# Fitting a nanobody to a DUF1858 domain-containing protein

A methionine on one of the target's helices sits at the heart of this site, with isoleucine, phenylalanine and lysine side chains from the starting nanobody gathered around it. The target is a DUF1858 domain-containing protein from Bacillota.

Target sequence: MAKFTPQSLVEDILNNPEAVKVVESLVPGVSKNPMIKMVKKFTLEKLSSLPQANLPKEKLDRLLQELNDKVKD

Starting nanobody: QVQLVETGGGLVQAGGSLRLSCVASGGDSSPVIMGWFRQAPGKERDFVAGIYWSDGSAYYQDSVKGRFTISRDNAKNTVYLQMNSLKPEDTAVYYCKAILRGIRNPSIVYDVWGRGTLVTVSS

Computed backbone of the complex, before any changes:
């Protein structure tokens, strides 16, 4: 069972410091984007659908793989 | 293409109220989310309140909960911010922010800021 999926919420990432570190390594600066608080209830899939998020499907897939590999539960 | 126009800013005494409005016009589009940010002198632009267009749910920064209310008029692509019990620390330029998607072509996404409206709360 994958801990992180395309249906995971942005806030689930933000509330996990290990996950934030993984996101910053793949999408630098994302945690400091002022919009992040506004979209905290979006799923990662929905966020990926917005071009300004710079999270196309390839990056989303890598992010999910890295999150599930590196973030311990 | 898509423009956000804020109105309702001004000078008000502490404890007073203001109502901000923001109309999204242009393009054949529908909001995904609209909301408000503010920027006080010497500070970064910070989130205040947002409203998700799919279900109308609202979210607030903790410092404004209970004092500010965000609402919308779906038919007019308009968001409102009712600001009550205003404090001097609420003084800032308030910016409307929206993400919209094309109605006839949902692949088109608009990500726009308004020009801002100044709110000054005197003590």
């Amino acid at each position: 069972m994958a801990k992180f999926t395309p249906q995971s919420l942005v806030e689930d990432i933000l509330n996990n410091p290990e996950a934030v570190k993984v996101v910053e390594s793949l999408v630098p600066g994302v945690s400091k984007n002022p919009m992040i608080k506004m979209v905290k209830k979006f799923t990662l899939e929905k966020l990926s659908s917005l071009p300004q998020a710079n999270l196309p499907k390839e990056k989303l897939d890598r992010l999910l793989q890295e999150l599930n590999d590196k973030v311990k539960d | 293409q898509v423009q956000l126009v804020e109105t309702g800013g001004g000078l008000v005494q502490a404890g007073g109220s203001l109502r901000l409005s923001c109309v999204a016009s242009g393009g054949d589009s529908s909001p995904v989310i609209m909301g408000w940010f503010r920027q006080a002198p010497g500070k970064e632009r910070d989130f205040v309140a947002g409203i998700y267009w799919s279900d109308g749910s609202a979210y607030y920064q903790d410092s404004v909960k209970g004092r500010f209310t965000i609402s919308r008029d779906n038919a007019k692509n308009t968001v409102y911010l009712q600001m009550n019990s205003l404090k001097p620390e609420d003084t800032a330029v308030y910016y409307c922010k929206a993400i919209l998607r094309g109605i006839r072509n949902p692949s088109i996404v608009y990500d726009v800021w308004g020009r801002g409206t100044l709110v000054t709360v005197s003590s």

That methionine is M38, and its neighbours on the target include the nonpolar M35, V39, F42 and L50 and several lysines. Numbering runs sequentially along each chain and follows no antibody scheme. All structures are computed, and each substitution's effect is inferred from a predicted interface rather than measured. Each design is made from the best one so far, the parent sequence.

1. The design with G35W and R101W is predicted to lower affinity. In the parent, CDR1's G35 grazes target M38 and CDR3's R101 hydrogen-bonds to target S49. The variant has no reliable pose; tryptophan may crowd the methionine, but either substitution could be responsible.

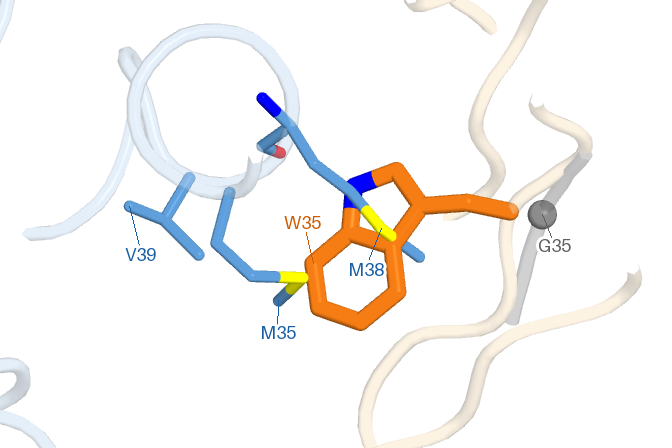
G35W on the parent's pose near target M35, M38 and V39, with the old residue gray, the new one orange and the target blue. Here and below, any dashes link polar atoms that lie close in one sampled model; the text goes by what most predictions agree on, which may be fewer bonds.

2. Pairing Y52F with R101S likely disfavors complex formation. CDR2's Y52 hydrogen-bonds to the target backbone at M38, K40 and K41. Phenylalanine keeps the ring but lacks the hydroxyl, which, along with the shorter side chain at binder position 101, may explain why no clear binding mode emerges.

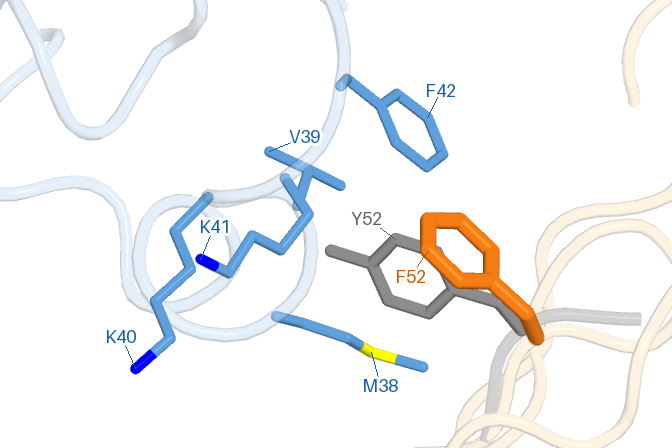
Y52F on the parent's pose, beside target M38 through F42.

3. The binder with G35A and R101L is expected to bind less avidly than the parent sequence. Alanine adds only a methyl near target M38, while leucine cannot make arginine's hydrogen bond to target S49. The complex is too uncertain to show which matters.

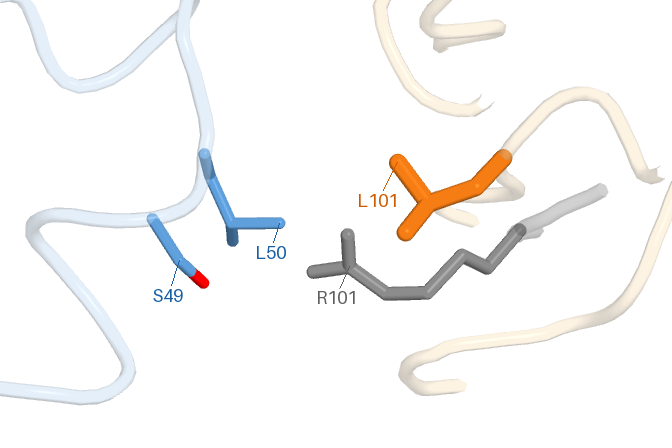
R101L beside target S49 and L50.

4. Here V32S, G35R and R101K lower predicted binding. CDR1's V32 only brushes target F42 and K46 in the parent, and the new contacts are unresolved. Lysine preserves the charge at binder position 101, but arginine may be an awkward neighbour for target M38.

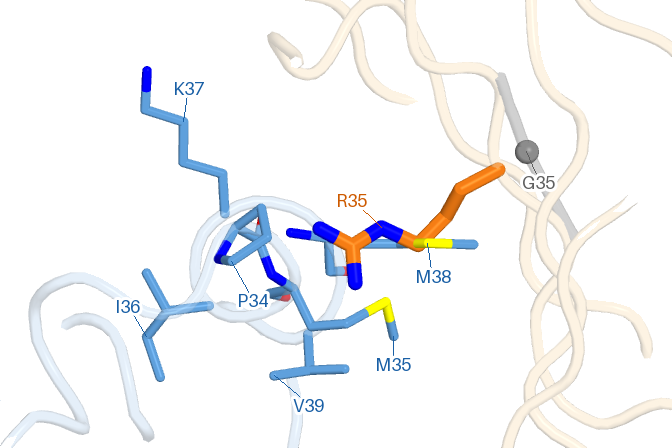
G35R on the parent's pose, beside target P34 through V39.

5. Variant Y52F with V109T is modelled as affinity-lowering. The tyrosine hydroxyl goes again, and CDR3's V109, which rests against target L50 and P51, becomes more polar. Threonine may suit that greasy patch less well, though there is no dependable structure to check.

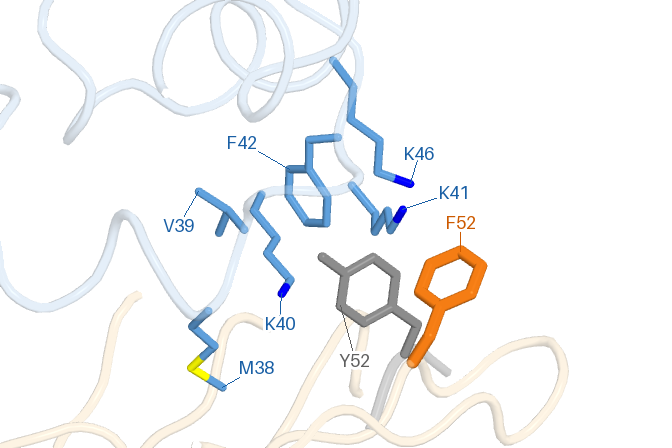
Y52F on the parent's pose, near target M38, K41, F42 and K46.

6. V32I likely leaves complex formation about unchanged. The extra carbon turns a glancing touch on target F42 into real packing, with no evident benefit. The starting nanobody remains the parent sequence.

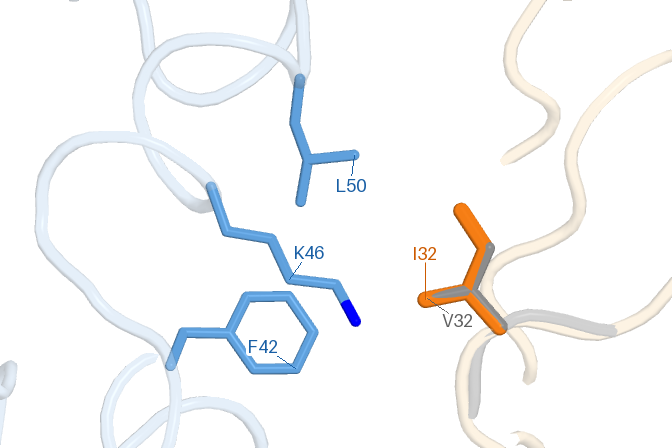
V32I beside target F42, K46 and L50.

7. With D111H, the binder is predicted to hold the target less tightly. CDR3's D111 lies against target Q52 and hydrogen-bonds to it, whereas the histidine variant cannot be placed with confidence. The bulkier ring or the lost negative charge may be the cause.

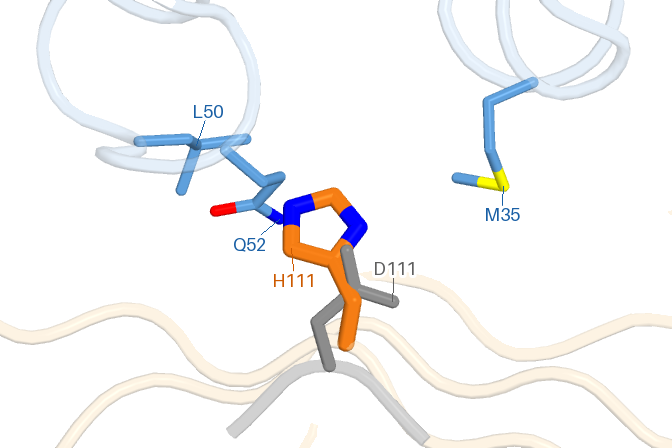
D111H on the parent's pose, near target M35, L50 and Q52.

8. Here I33W, R101S and D111N reduce computed binding. CDR1's I33 nestles against target M38 and F42, where tryptophan may be too large. The binder's hydrogen-bonding partners for target S49 and Q52 change too, and no convincing pose remains.

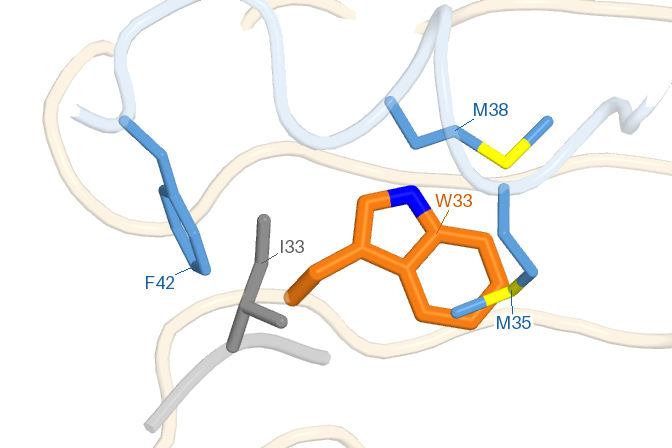
I33W beside target M35, M38 and F42.

9. The combination of I99S and R101Y is predicted to weaken affinity. CDR3's I99 sits on target M35 and L50, and a small, polar serine would plausibly leave them uncovered. With the arginine also replaced and the pose uncertain, serine cannot take all the blame.

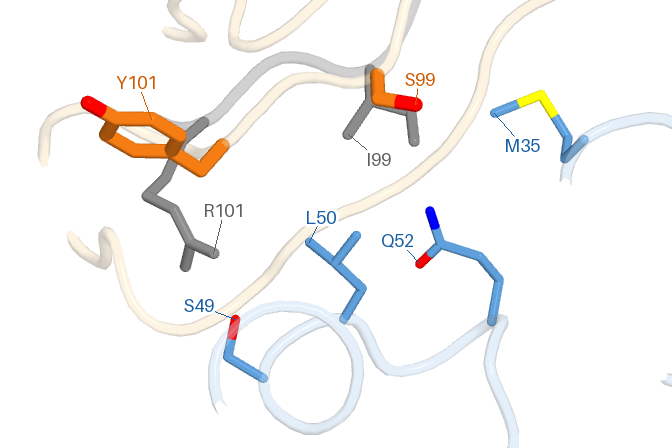
I99S and R101Y on the parent's pose, near target M35, S49, L50 and Q52.

10. Together, I33R, Y52M and Y59V likely disfavor the complex. Both CDR2 tyrosines lean on target K41 in the parent. This design removes both rings and brings a charge toward target M38 and F42, and it finds no settled arrangement.

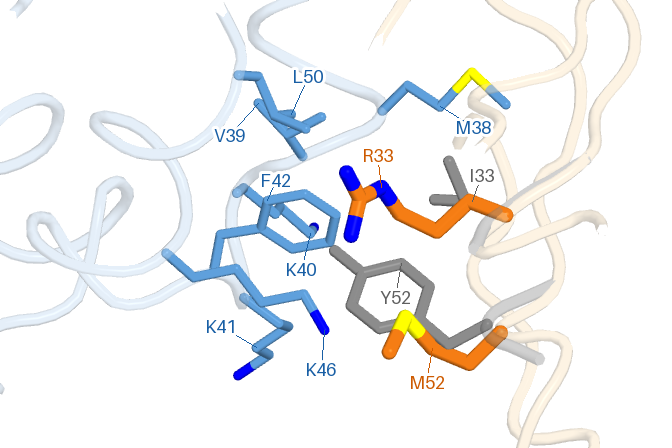
Y52M and I33R on the parent's pose, near target M38, K41 and F42.

11. The binder carrying G35S, Y52L and Y59T is expected to bind less avidly than its parent. Leucine cannot reproduce tyrosine's hydrogen bonds to the target backbone, and threonine offers target K41 less surface. Whether serine helps near target M38 is unknown without a trustworthy pose.

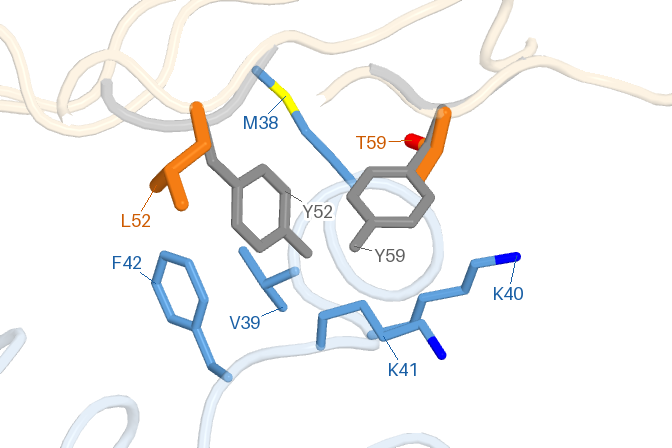
Y52L and Y59T on the parent's pose, beside target M38 through F42.

12. Here I33V raises predicted binding. Valine keeps the contact with target M38 but gives up target F42, while binder K97 gains packing against target P34. Trimming one carbon may let the nanobody settle differently, though the contacts do not fully explain the gain. This design becomes the parent sequence.

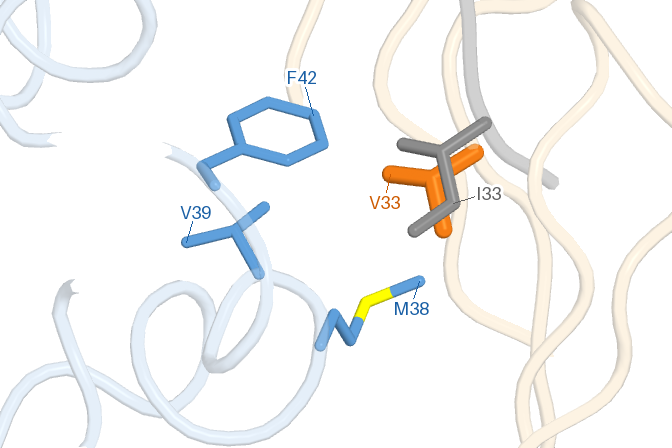
I33V beside target M38, V39 and F42.

13. The variant with V32D, V33I and G102R is modelled as affinity-lowering. Binder D32 trades packing on target F42 for a salt bridge to target K46, and CDR3's R102 makes no lasting contact. Binder D46 pairs with target K37, but binder K97 and W113 lose target P34. New salt bridges are apparently not enough in a design that also undoes the previous substitution.

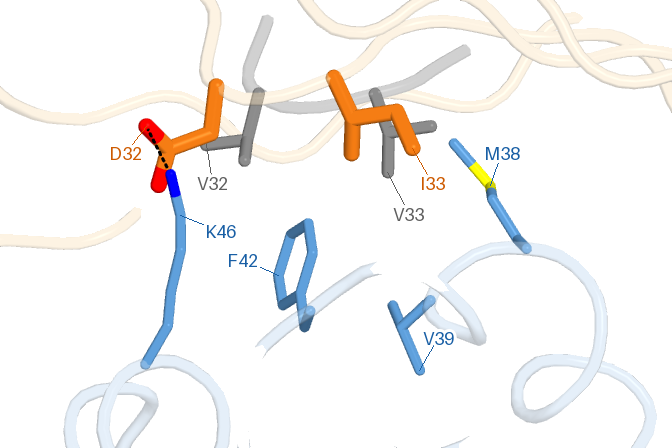
V33I and V32D beside target M38, V39, F42 and K46.

14. S30R, Y52F and R101S likely disfavor complex formation strongly. CDR1's S30 has no steady partner to lose, while the other two substitutions again disturb hydrogen bonds to the target backbone and target S49. As in design 2, the binding mode becomes uncertain.

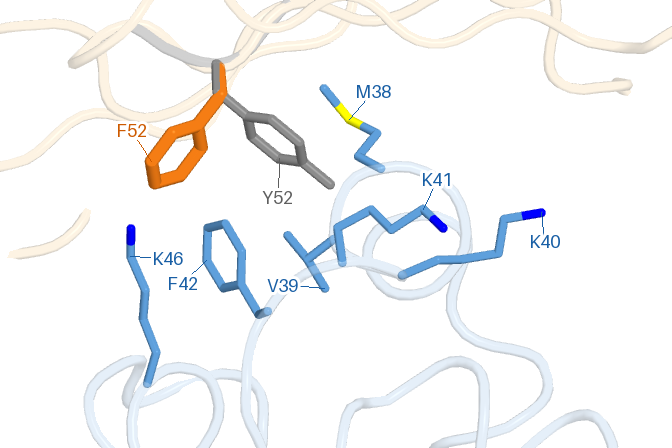
Y52F on the parent's pose, among target M38 through F42 and K46.

15. With I99V and R101M, the binder is expected to bind far less avidly than the parent sequence. Valine has less reach toward target M35 and L50, and methionine lacks arginine's hydrogen-bond donors for target S49. Either loss could account for the poorly defined complex.

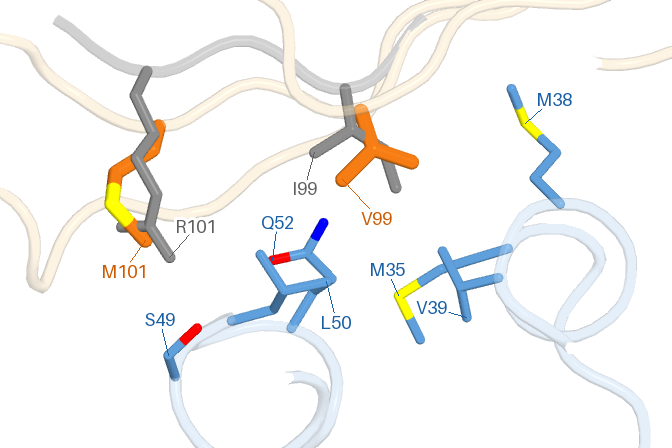
I99V and R101M on the parent's pose, near target M35, S49 and L50.

16. Here V32N sharply lowers predicted binding. In this parent, V32 packs against target F42, and the asparagine variant has no reliable pose. Since isoleucine is tolerated in design 6, the position seems to prefer a nonpolar side chain.

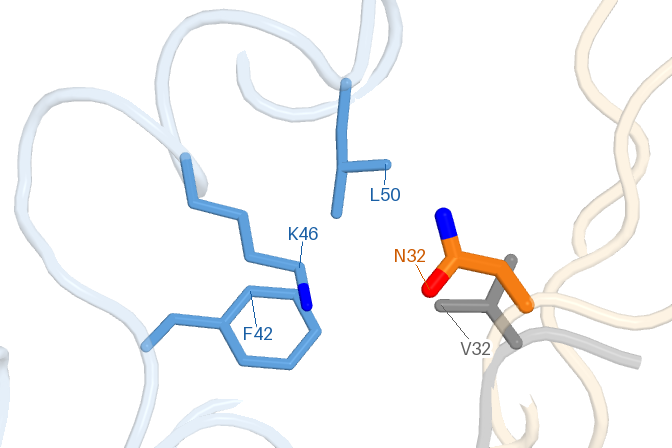
V32N beside target F42, K46 and L50.

17. The design with Y52D and I99W is predicted to enhance affinity. Binder W99 keeps isoleucine's contacts with target M35 and L50 and extends to V39, L47, Q52 and A53, suggesting a largely nonpolar hollow with room for a big ring. Binder D52 gives up tyrosine's backbone hydrogen bonds but stays against target F42 and forms a salt bridge with target K46, which also gains a hydrogen bond with binder S54. Binder V32 and V33 pick up target L50 and F42, respectively. The hydrogen bonds from binder R101 to target S49 and binder D111 to target Q52 disappear, so neither looks essential here. The substitutions cannot be credited separately, and both pass into the new parent sequence.

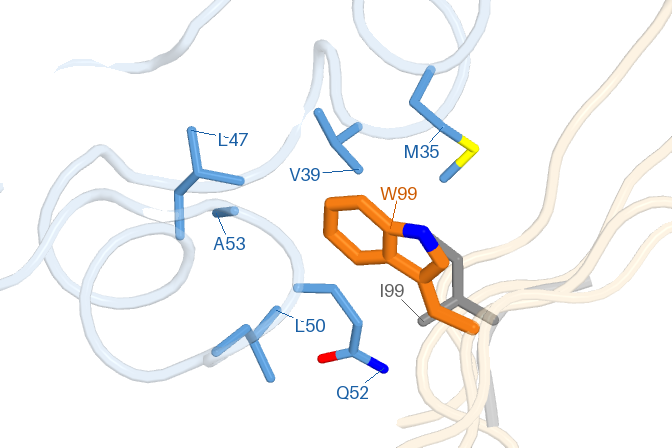
I99W among target M35, V39, L47, L50, Q52 and A53.

18. D52F, W99V and R101S likely work heavily against complex formation. Phenylalanine cannot form the salt bridge to target K46, and valine cannot span the surface that tryptophan covers. Binder R101 only skims target S49, L50 and P51 by now, but its replacement may still contribute to the loss of a clear pose.

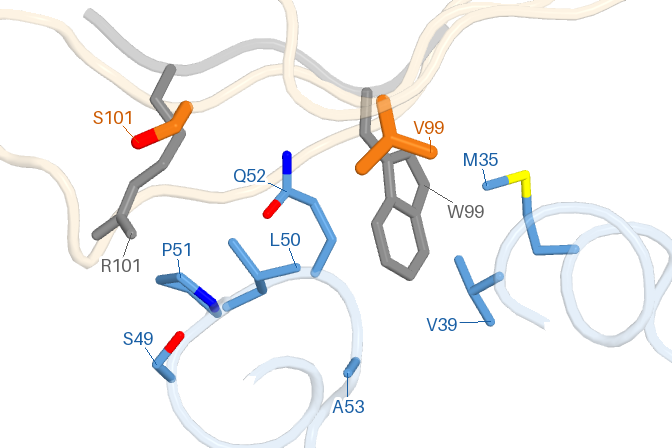
W99V and R101S on the parent's pose, near target M35, V39, S49, L50 and Q52.

19. The binder with V33I, Y59N and S107A is expected to bind more avidly than the parent sequence. Binder I33 adds target V39 to its contacts with M38 and F42. Binder N59 keeps the parent's hydrogen bond to the target M38 backbone and its packing on target K40, while shedding packing on target M38 and K41. CDR3 position 107 makes no steady contact before or after. All three substitutions are kept, though none is tested alone on this parent.

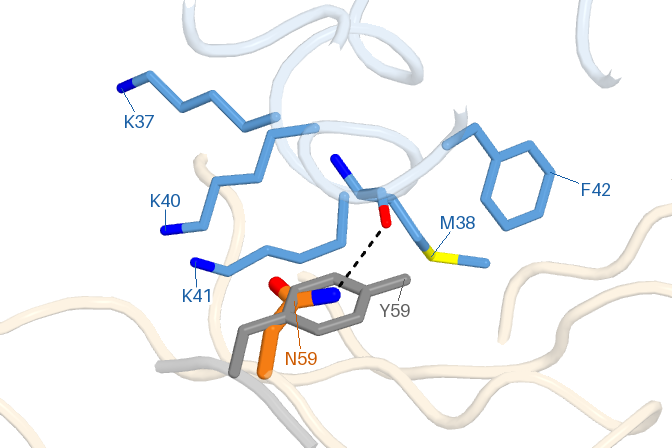
Y59N beside target K37, M38, K40, K41 and F42.

Design 19 is the best overall, with a confidently modelled interface and far better predicted binding than the start. Its net substitutions are Y52D, Y59N, I99W and S107A.

Final nanobody: QVQLVETGGGLVQAGGSLRLSCVASGGDSSPVIMGWFRQAPGKERDFVAGIDWSDGSANYQDSVKGRFTISRDNAKNTVYLQMNSLKPEDTAVYYCKAWLRGIRNPAIVYDVWGRGTLVTVSS

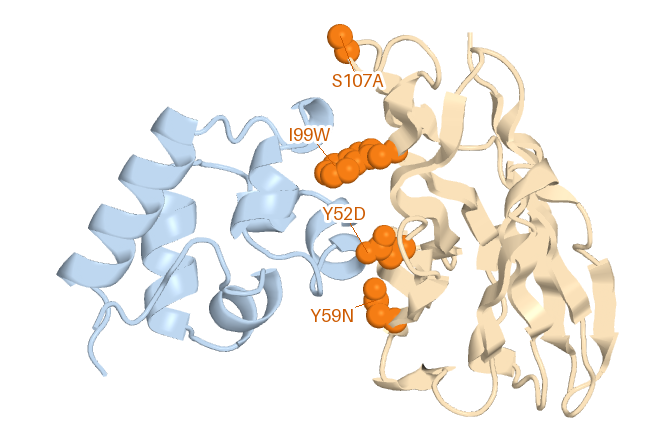
The final complex, with the target pale blue, the binder pale orange and the side chains that differ from the start as orange spheres.

The predictions favor a binder that covers the target's nonpolar centre and meets the surrounding lysines with polar groups. The centre takes tryptophan at binder position 99, reaching from target M35 to A53, and valine or isoleucine at 33 against target M38, the better choice perhaps depending on its neighbours. Binder position 32 is best kept aliphatic, while framework residues F37, F47 and W113 cover target P34, K37 and M38.

Around the rim, the favored design pairs binder D52 and S54 with target K46, binder D46 with target K37, and binder N59 with the backbone of target M38. The CDR3 backbone hydrogen-bonds to target Q52.

The predictions argue against asparagine at binder position 32 and histidine at 111. They also discourage shrinking 99, enlarging G35, replacing R101, putting a bulky or charged residue at 33, or making 52 purely nonpolar, although those warnings all come from designs with several substitutions at once.